The target is an HMA domain-containing protein from Flavobacteriaceae, possibly a single domain of it: MISPFYHNRKRNIRIHILKTNINSKVAINTIKLLFKSHPGIIKWSVDLEDVDKVLRVETNQTLDKNDIIEQVSAKGIYCEELV

The starting binder is a nanobody (VHH), numbered sequentially along its chain: EVQLQASGGGLVQPGGSLRLSCAASGITFPLNLSSWYRQAPGKQREVVATIDEDGDTVYQDSVEGRFTISRDMAKNTVYLQMNSLKPEDTAVYFCNALTLRGRPGNYWGQGTQVTVSS

The predicted pose of the binder on its target:
């Protein structure tokens, strides 16, 4: 049974688009663990075919773009806002 | 004040083993993500292994199958068991811990030298 309160939570999704230098299995898997552990991350993907190695992150309202940049950068991965 | 103390480095012959330890003090809450990094002379610091709060792990390809990251939550200590050591594993090893819930924090330990040489 699907609760009507479940539907309202989907309207608070933020999407963040970031430029990175993700280019290795260890980097991807490190991001996977970082985001798995984070309560505000809903889903994410990396476009390895893109020259900017674009990281797309869907979050709830508790995370802003700078939080994501700071945490990814803390793992030694270049990360900045894609304009 | 939060401190990470890395230890267990040393000089070992190829094929040998070492266990690195990273003890956290000044922390009264679980760490969300713990990692070992290494930096060889003239190279950039690189991630070697990572473990999360659920015990899930990630390894650099060059160490997978030879190195094992683990933790003892009662001691707030993260370990790196290094087996089948090679000269290319020679580096200063650093531990890192990240807190992601509540007050985010990024903590680094002092390095411990590992030298693999005949």
């Amino acid at each position: 049974m699907i609760s009507p309160f479940y539907h309202n939570r989907k309207r608070n999704i933020r999407i963040h688009i970031l430029k990175t230098n993700i280019n290795s299995k260890v980097a991807i898997n490190t991001i996977k663990l970082l985001f798995k552990s984070h309560p505000g991350i809903i889903k994410w993907s990396v476009d390895l075919e893109d020259v900017d190695k674009v990281l797309r992150v869907e979050t709830n309202q508790t995370l802003d773009k700078n939080d994501i940049i700071e945490q990814v950068s803390a793992k030694g991965i270049y990360c900045e806002e894609l304009v | 004040e939060v401190q990470l103390q890395a230890s267990g480095g040393g000089l070992v012959q190829p094929g040998g083993s070492l266990r690195l330890s990273c003890a956290a003090s000044g922390i009264t809450f679980p760490l969300n993500l713990s990692s070992w990094y290494r930096q060889a002379p003239g190279k950039q610091r690189e991630v070697v292994a990572t473990i999360d709060e659920d015990g899930d792990t990630v390894y650099q390809d060059s160490v997978e199958g030879r190195f094992t990251i683990s933790r003892d939550m009662a001691k707030n200590t993260v370990y790196l068991q290094m087996n089948s050591l090679k000269p290319e594993d020679t580096a200063v090893y650093f531990c890192n811990a990240l807190t992601l819930r509540g007050r985010p924090g990024n903590y680094w330990g002092q390095g411990t030298q590992v030298t693999v040489s005949s």

All structures and binding outcomes described here come from computation, and none from experiment.

Round 1 changes binder leucine 100 to asparagine in CDR3, which is predicted to be tolerated, with no real gain or loss. Neither version can be placed reliably on the target, so there are no contacts to compare. The starting design remains the running best.

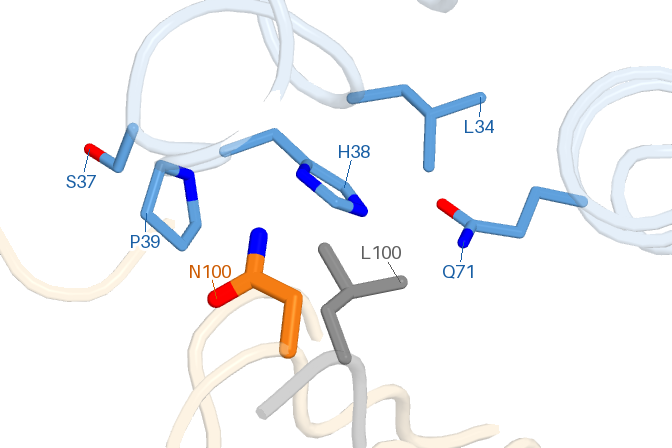
Binder leucine 100 (gray, old) to asparagine (orange, new), with target Leu34, Ser37, His38, Pro39 and Gln71 in blue. Throughout, dashed lines are the polar contacts of just the one model drawn; the description keeps to bonds found in a majority of the models.

Round 2 changes binder valine 58 to threonine in CDR2, a predicted loss. Threonine keeps the branched shape but trades a methyl for a hydroxyl. With the binding mode still uncertain, no contact explains the result, and the replacement is dropped.

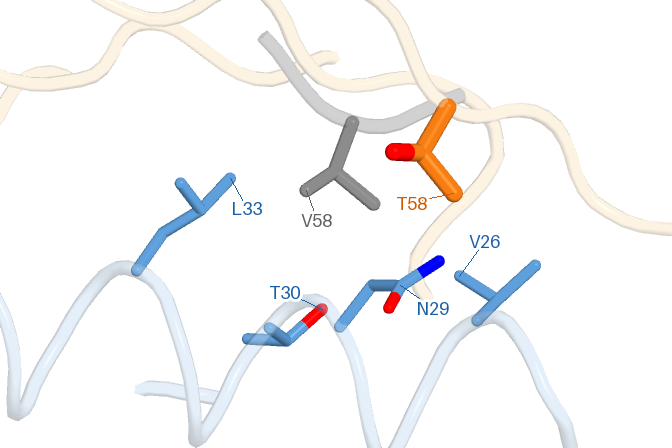
Binder valine 58 to threonine, with target Val26, Asn29, Thr30 and Leu33.

Round 3 combines binder leucine 33 to phenylalanine in CDR1, aspartate 54 to isoleucine in CDR2 and arginine 101 to asparagine in CDR3. The variant is expected to be a weaker binder and is set aside. It has no dependable placement either, so the cause is unclear.

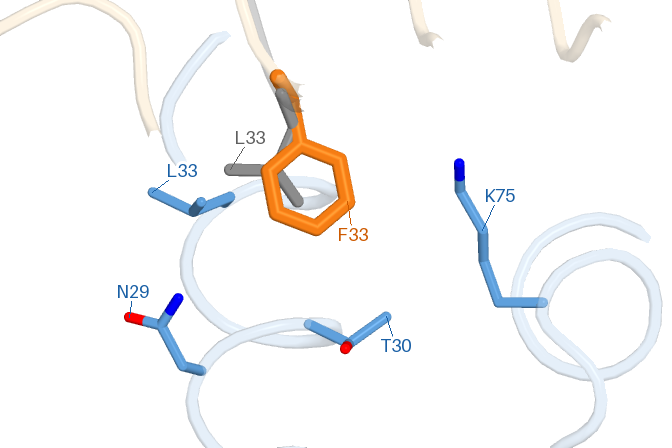
Overlay of binder leucine 33 to phenylalanine, with target Asn29, Thr30, Leu33 and Lys75.

Round 4 pairs binder serine 35 to arginine in CDR1 with leucine 98 to glutamine in CDR3, and is predicted to be damaging. The nanobody's position remains unresolved, leaving no structural explanation, and neither replacement is kept.

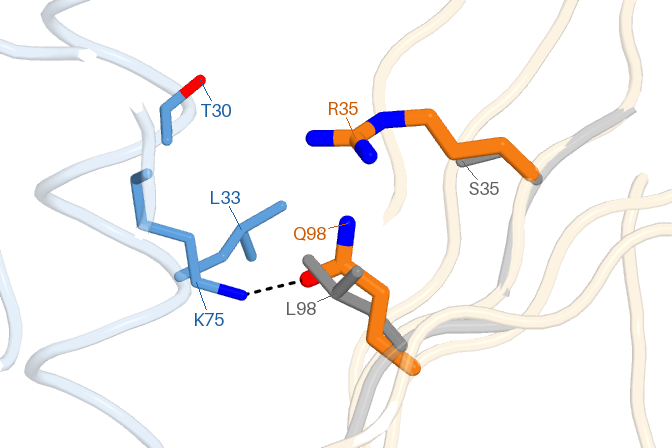
Overlay of binder serine 35 to arginine and leucine 98 to glutamine, with target Thr30, Leu33 and Lys75.

Round 5 changes threonine 99 to histidine, arginine 101 to serine and proline 104 to leucine in the binder's CDR3. The modelled interface improves, and all three enter the running best. The nanobody now has a credible placement, with its Leu104 against target Glu70 and Gln71, while His99 and Ser101 make no consistent contact. Leucine can cover the carbon stems of those polar helix residues, and removing proline may free the loop, but the three effects cannot be separated.

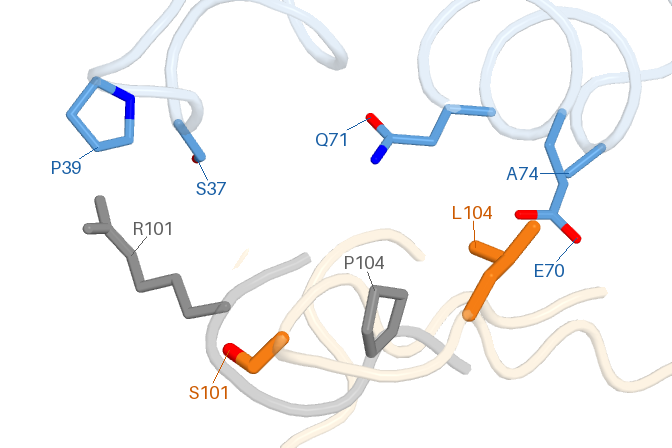
Binder proline 104 to leucine and arginine 101 to serine, with target Ser37, Pro39, Glu70, Gln71 and Ala74.

Round 6 changes binder tyrosine 59 to tryptophan in CDR2 and leucine 98 to phenylalanine in CDR3, for a large predicted loss. In the running best, Tyr59 grazes target Val26, and Leu98 rests on target Ala74 and Lys75. The variant loses its defined placement and is discarded. One or both larger rings may simply not fit.

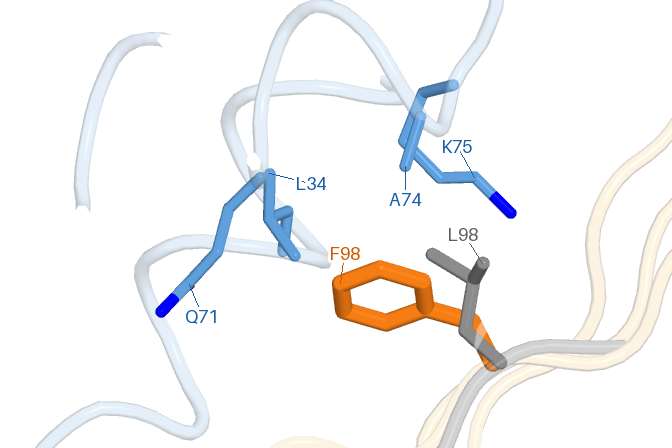
Binder leucine 98 to phenylalanine, with target Leu34, Gln71, Ala74 and Lys75.

Round 7 tries binder leucine 100 to asparagine in the altered CDR3, where it is expected to reduce affinity. Leu100 lies against target Leu34, whereas Asn100 only brushes target His38. In this setting a hydrophobic contact seems to be given up with no hydrogen bond in return, and leucine stays.

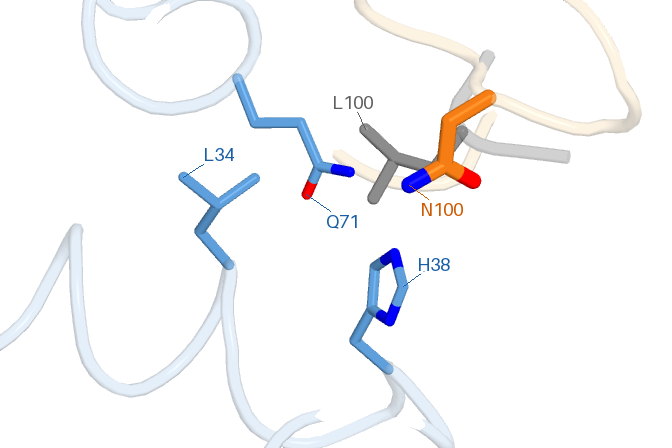
Binder leucine 100 to asparagine, with target Leu34, His38 and Gln71.

Round 8 changes binder serine 34 to methionine in CDR1 and glutamate 53 to threonine in CDR2. The pair is predicted to be advantageous and is carried forward. Position 34 has no consistent target contact before or after, and Thr53 gives up the faint contact of Glu53 with target Ser37. Binder Leu100, however, now also reaches target Gln71, so the benefit may come indirectly from how the loops sit.

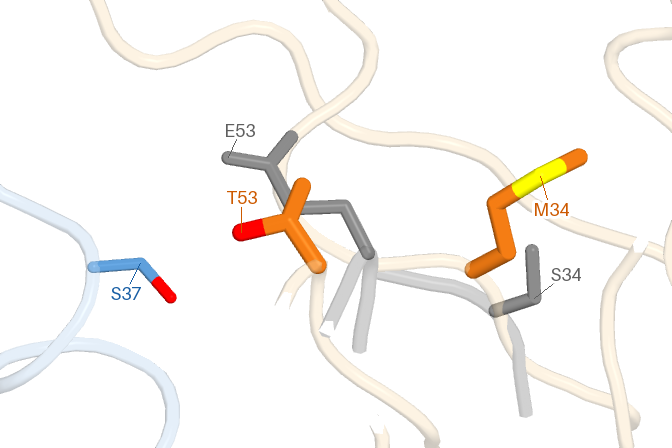
Binder glutamate 53 to threonine and serine 34 to methionine, with target Ser37.

Round 9 changes asparagine 32 to serine and leucine 33 to methionine in the binder's CDR1, and the modelled interface deteriorates sharply. Position 32 still skims target Ser37, and Met33 meets target Leu33 and Leu34 as the leucine does. Binder Leu98 slips off target Ala74, but the contacts hardly account for so large a drop. Neither replacement is retained.

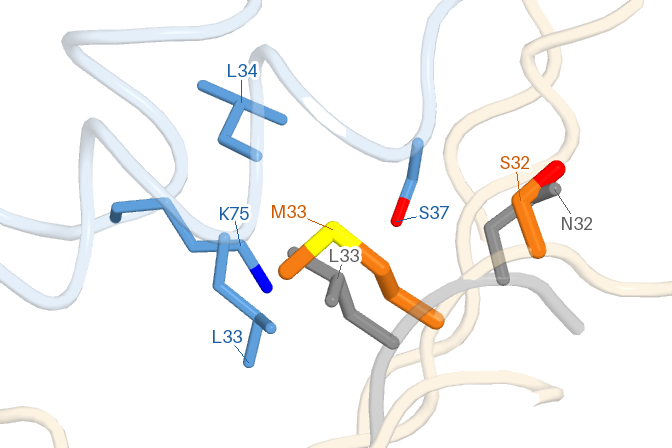
Binder leucine 33 to methionine and asparagine 32 to serine, with target Leu33, Leu34, Ser37 and Lys75.

Round 10 changes threonine 50 to alanine and aspartate 56 to glutamate in the binder's CDR2, giving a predicted loss. Thr50 lightly touches target Leu33 and Lys75, and Ala50 only the former. Glu56 preserves the salt bridge to target Lys36 and adds packing against it and target Leu33. Elsewhere, binder Val58 and Leu98 lose their hold on target Val26 and Ala74, respectively. The longer acid or the smaller alanine may tilt the nanobody, and both are dropped.

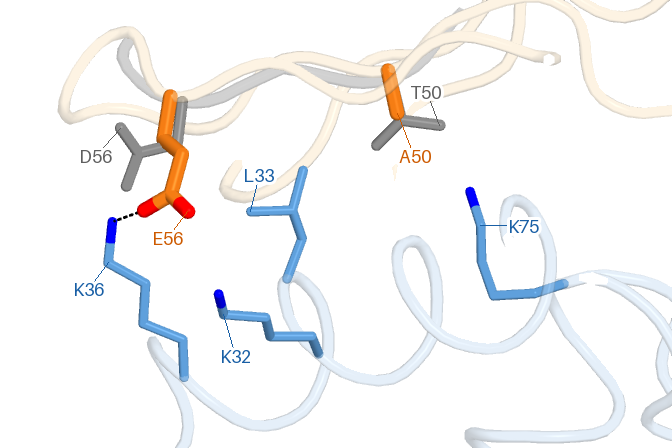
Binder aspartate 56 to glutamate and threonine 50 to alanine, with target Lys32, Leu33, Lys36 and Lys75.

Round 11 pairs binder leucine 33 to arginine in CDR1 with aspartate 56 to asparagine in CDR2. The variant is expected to be a much weaker binder and is not kept. Binder Leu33 normally covers target Leu33 and Leu34, and Asp56 pairs with target Lys36, but now no reliable complex emerges. Putting a charge on a hydrophobic patch and neutralizing a salt bridge partner are both plausible causes.

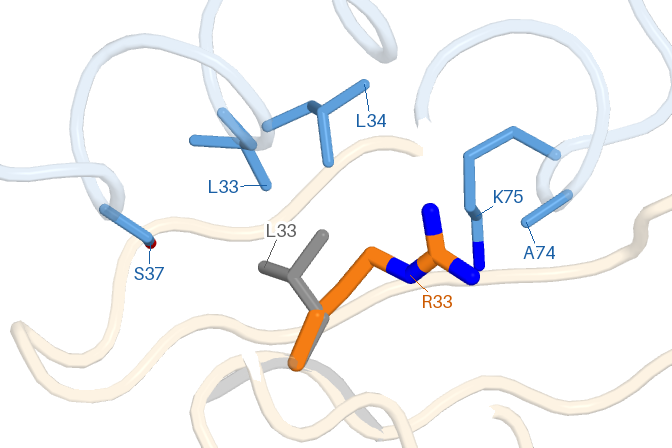
Overlay of binder leucine 33 to arginine, with target Leu33, Leu34, Ser37, Ala74 and Lys75.

Round 12 changes binder valine 58 to tyrosine in CDR2, along with leucine 98 to methionine and leucine 104 to arginine in CDR3. The set is predicted to be highly damaging. Val58 fits against target Val26, Asn29 and Leu33, while the two leucines cover target Glu70, Gln71, Ala74 and Lys75. The variant cannot be positioned with confidence, perhaps because added bulk and charge disturb packing on both helices, and it is discarded.

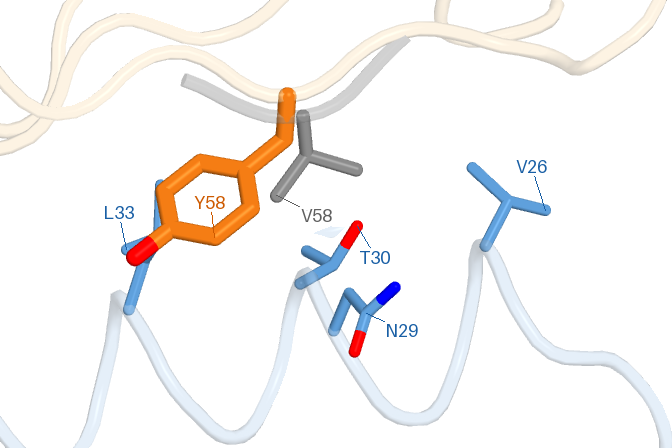
Overlay of binder valine 58 to tyrosine, with target Val26, Asn29, Thr30 and Leu33.

Round 13 changes binder asparagine 106 to aspartate in CDR3, which is expected to reduce affinity. Either residue only grazes target Ala74, but binder Leu98 loses its packing on that alanine. The new charge may be unwelcome beside a methyl group that cannot balance it, and Asn106 stays.

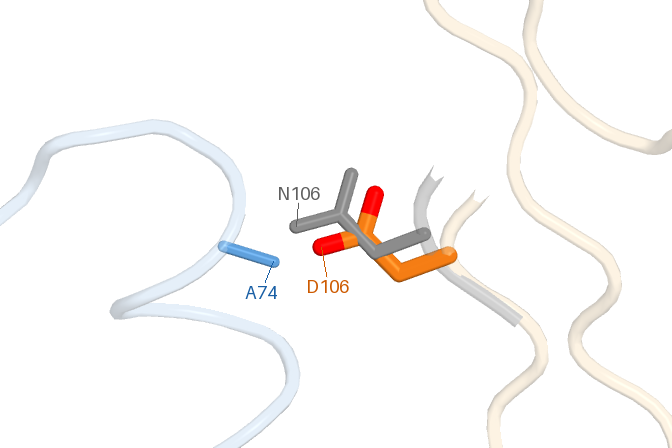
Binder asparagine 106 to aspartate, with target Ala74.

Round 14 changes binder asparagine 106 to leucine, and the modelled interface deteriorates. Leu106 makes fuller contact with target Ala74 than asparagine does, but binder Leu98 comes away from target Ala74 and Lys75. The two leucines may compete for one small surface. The running best is unchanged.

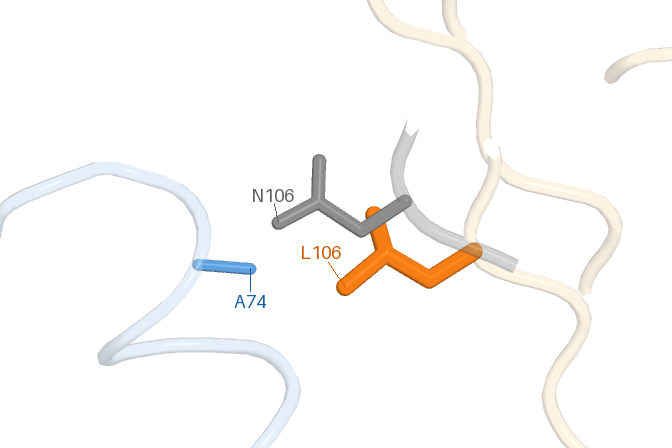
Binder asparagine 106 to leucine, with target Ala74.

Round 15 combines binder serine 35 to tryptophan in CDR1 with threonine 50 to isoleucine and threonine 57 to tryptophan in CDR2, for a large predicted loss. Ser35 hydrogen bonds to target Lys75, whereas Trp35 bonds to target Thr30 and presses on target Thr30, Leu33 and Lys75. Position 50 moves from the edge of target Leu33 and Lys75 onto target Val26 and Asn29, and position 57 loses its light touch on target Leu33.

The nanobody shifts, and its Tyr37, Val47 and Val58 gain packing on target Lys75, Val26 and Lys25, respectively. Meanwhile binder Leu33 leaves target Leu34, and binder Asp52 and Asp56 lose their salt bridges to target Lys36. The new packing apparently cannot repay these losses, and the set is dropped.

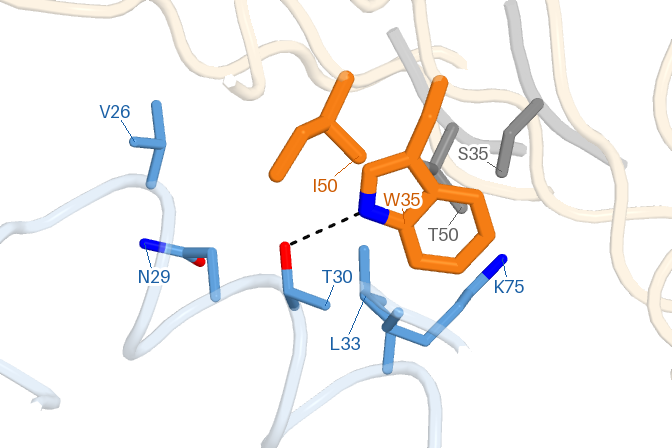
Binder serine 35 to tryptophan and threonine 50 to isoleucine, with target Val26, Asn29, Thr30, Leu33 and Lys75.

Round 16 changes histidine 99 to glycine and leucine 100 to valine in the binder's CDR3, and is predicted to be damaging. Gly99 brushes target Gln71, where histidine has no consistent contact. Val100 keeps a backbone hydrogen bond to target His38 but lacks leucine's packing on target Leu34, Ser37, His38 and Gln71. Binder Arg103 gains salt bridges to target Asp64 and Asp67, and binder Leu33 reaches target Lys75. However, binder Leu98 leaves target Ala74, and Leu104 leaves target Glu70 and Gln71. A more flexible loop with a shorter side chain may settle less favorably, and neither replacement is kept.

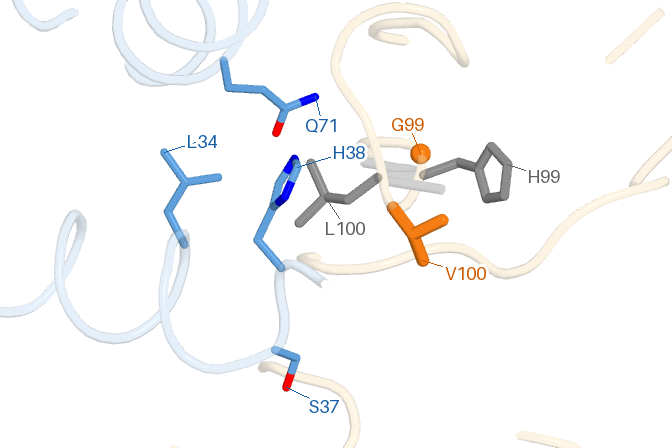
Binder leucine 100 to valine and histidine 99 to glycine, with target Leu34, Ser37, His38 and Gln71.

Round 17 changes binder asparagine 96 to aspartate in CDR3, which is expected to reduce affinity greatly. A faint contact with target Lys75 becomes a salt bridge, binder Tyr37 bonds to the backbone of target Ala74, and Leu104 reaches target Asp67. Yet binder Leu98 loses target Ala74 and Lys75, and Leu100 loses target Leu34. The charge pair may not repay the cost of stripping water from the acid and rearranging its neighbors. Asn96 stays.

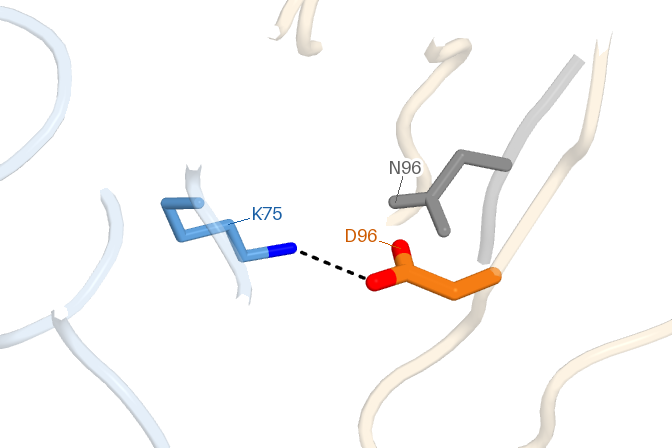
Binder asparagine 96 to aspartate, with target Lys75.

Round 18 changes binder leucine 100 to asparagine, now alongside Met34 and Thr53. It is expected to enhance affinity and joins the running best. Leucine's packing and its backbone bond to target His38 give way to hydrogen bonds with target Ser37, Gln71 and the backbone of Leu34. Binder Asn32 settles onto target Ser37, and binder Leu33 onto target Lys75. Binder Leu98 loses target Ala74 and Lys75, so that packing is evidently dispensable here. The contrast with round 7 suggests that the round 8 replacements position the loop where the amide can find partners.

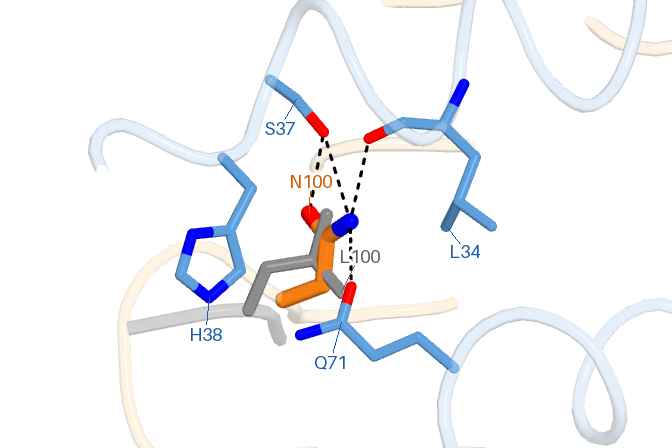
Binder leucine 100 to asparagine, with target Leu34, Ser37, His38 and Gln71.

The round 18 design is the best overall, carrying Met34, Thr53, His99, Asn100, Ser101 and Leu104. It is expected to be a much stronger binder than the starting design, although its interface is modelled with only moderate confidence.

Its sequence is: EVQLQASGGGLVQPGGSLRLSCAASGITFPLNLMSWYRQAPGKQREVVATIDTDGDTVYQDSVEGRFTISRDMAKNTVYLQMNSLKPEDTAVYFCNALHNSGRLGNYWGQGTQVTVSS

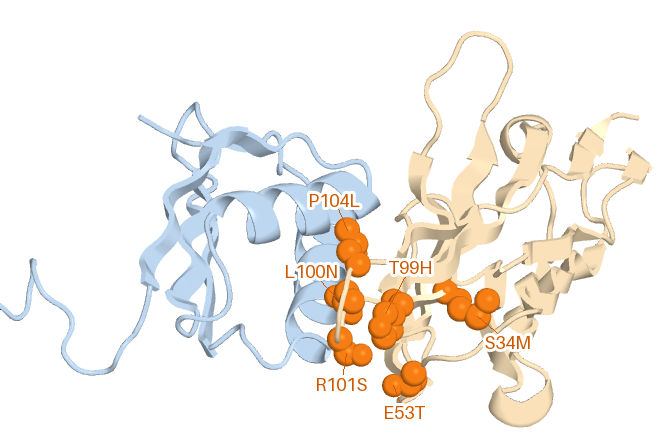
The whole final complex, with the target in pale blue, the binder in pale orange and side chains that differ from the start as orange spheres.

The predictions favor a binder that lays modest aliphatic side chains on the target's helices. Binder Leu33 covers target Leu33, Leu34 and Lys75, Val58 meets target Val26, Asn29 and Leu33, and Leu104 lies on target Glu70 and Gln71. The two target lysines appear to want different partners: Lys36 takes salt bridges from binder Asp52, Asp54 and Asp56, while Lys75 takes hydrogen bonds from the binder's neutral Ser35, Asn96 and framework Tyr37. Near target Ser37 and Gln71, asparagine is favored at binder position 100 when the loop lets it form hydrogen bonds, and leucine does as well or better otherwise.

The predictions argue against aspartate at binder position 96 and against aspartate or leucine at 106. They also disfavor bulkier or positively charged residues at 33, 35, 58, 98 and 104, and departures from aspartate at 56, though that evidence comes only from combined replacements. An extra salt bridge or patch of packing is no guarantee of a predicted gain on this target, and has to be weighed against the contacts it displaces.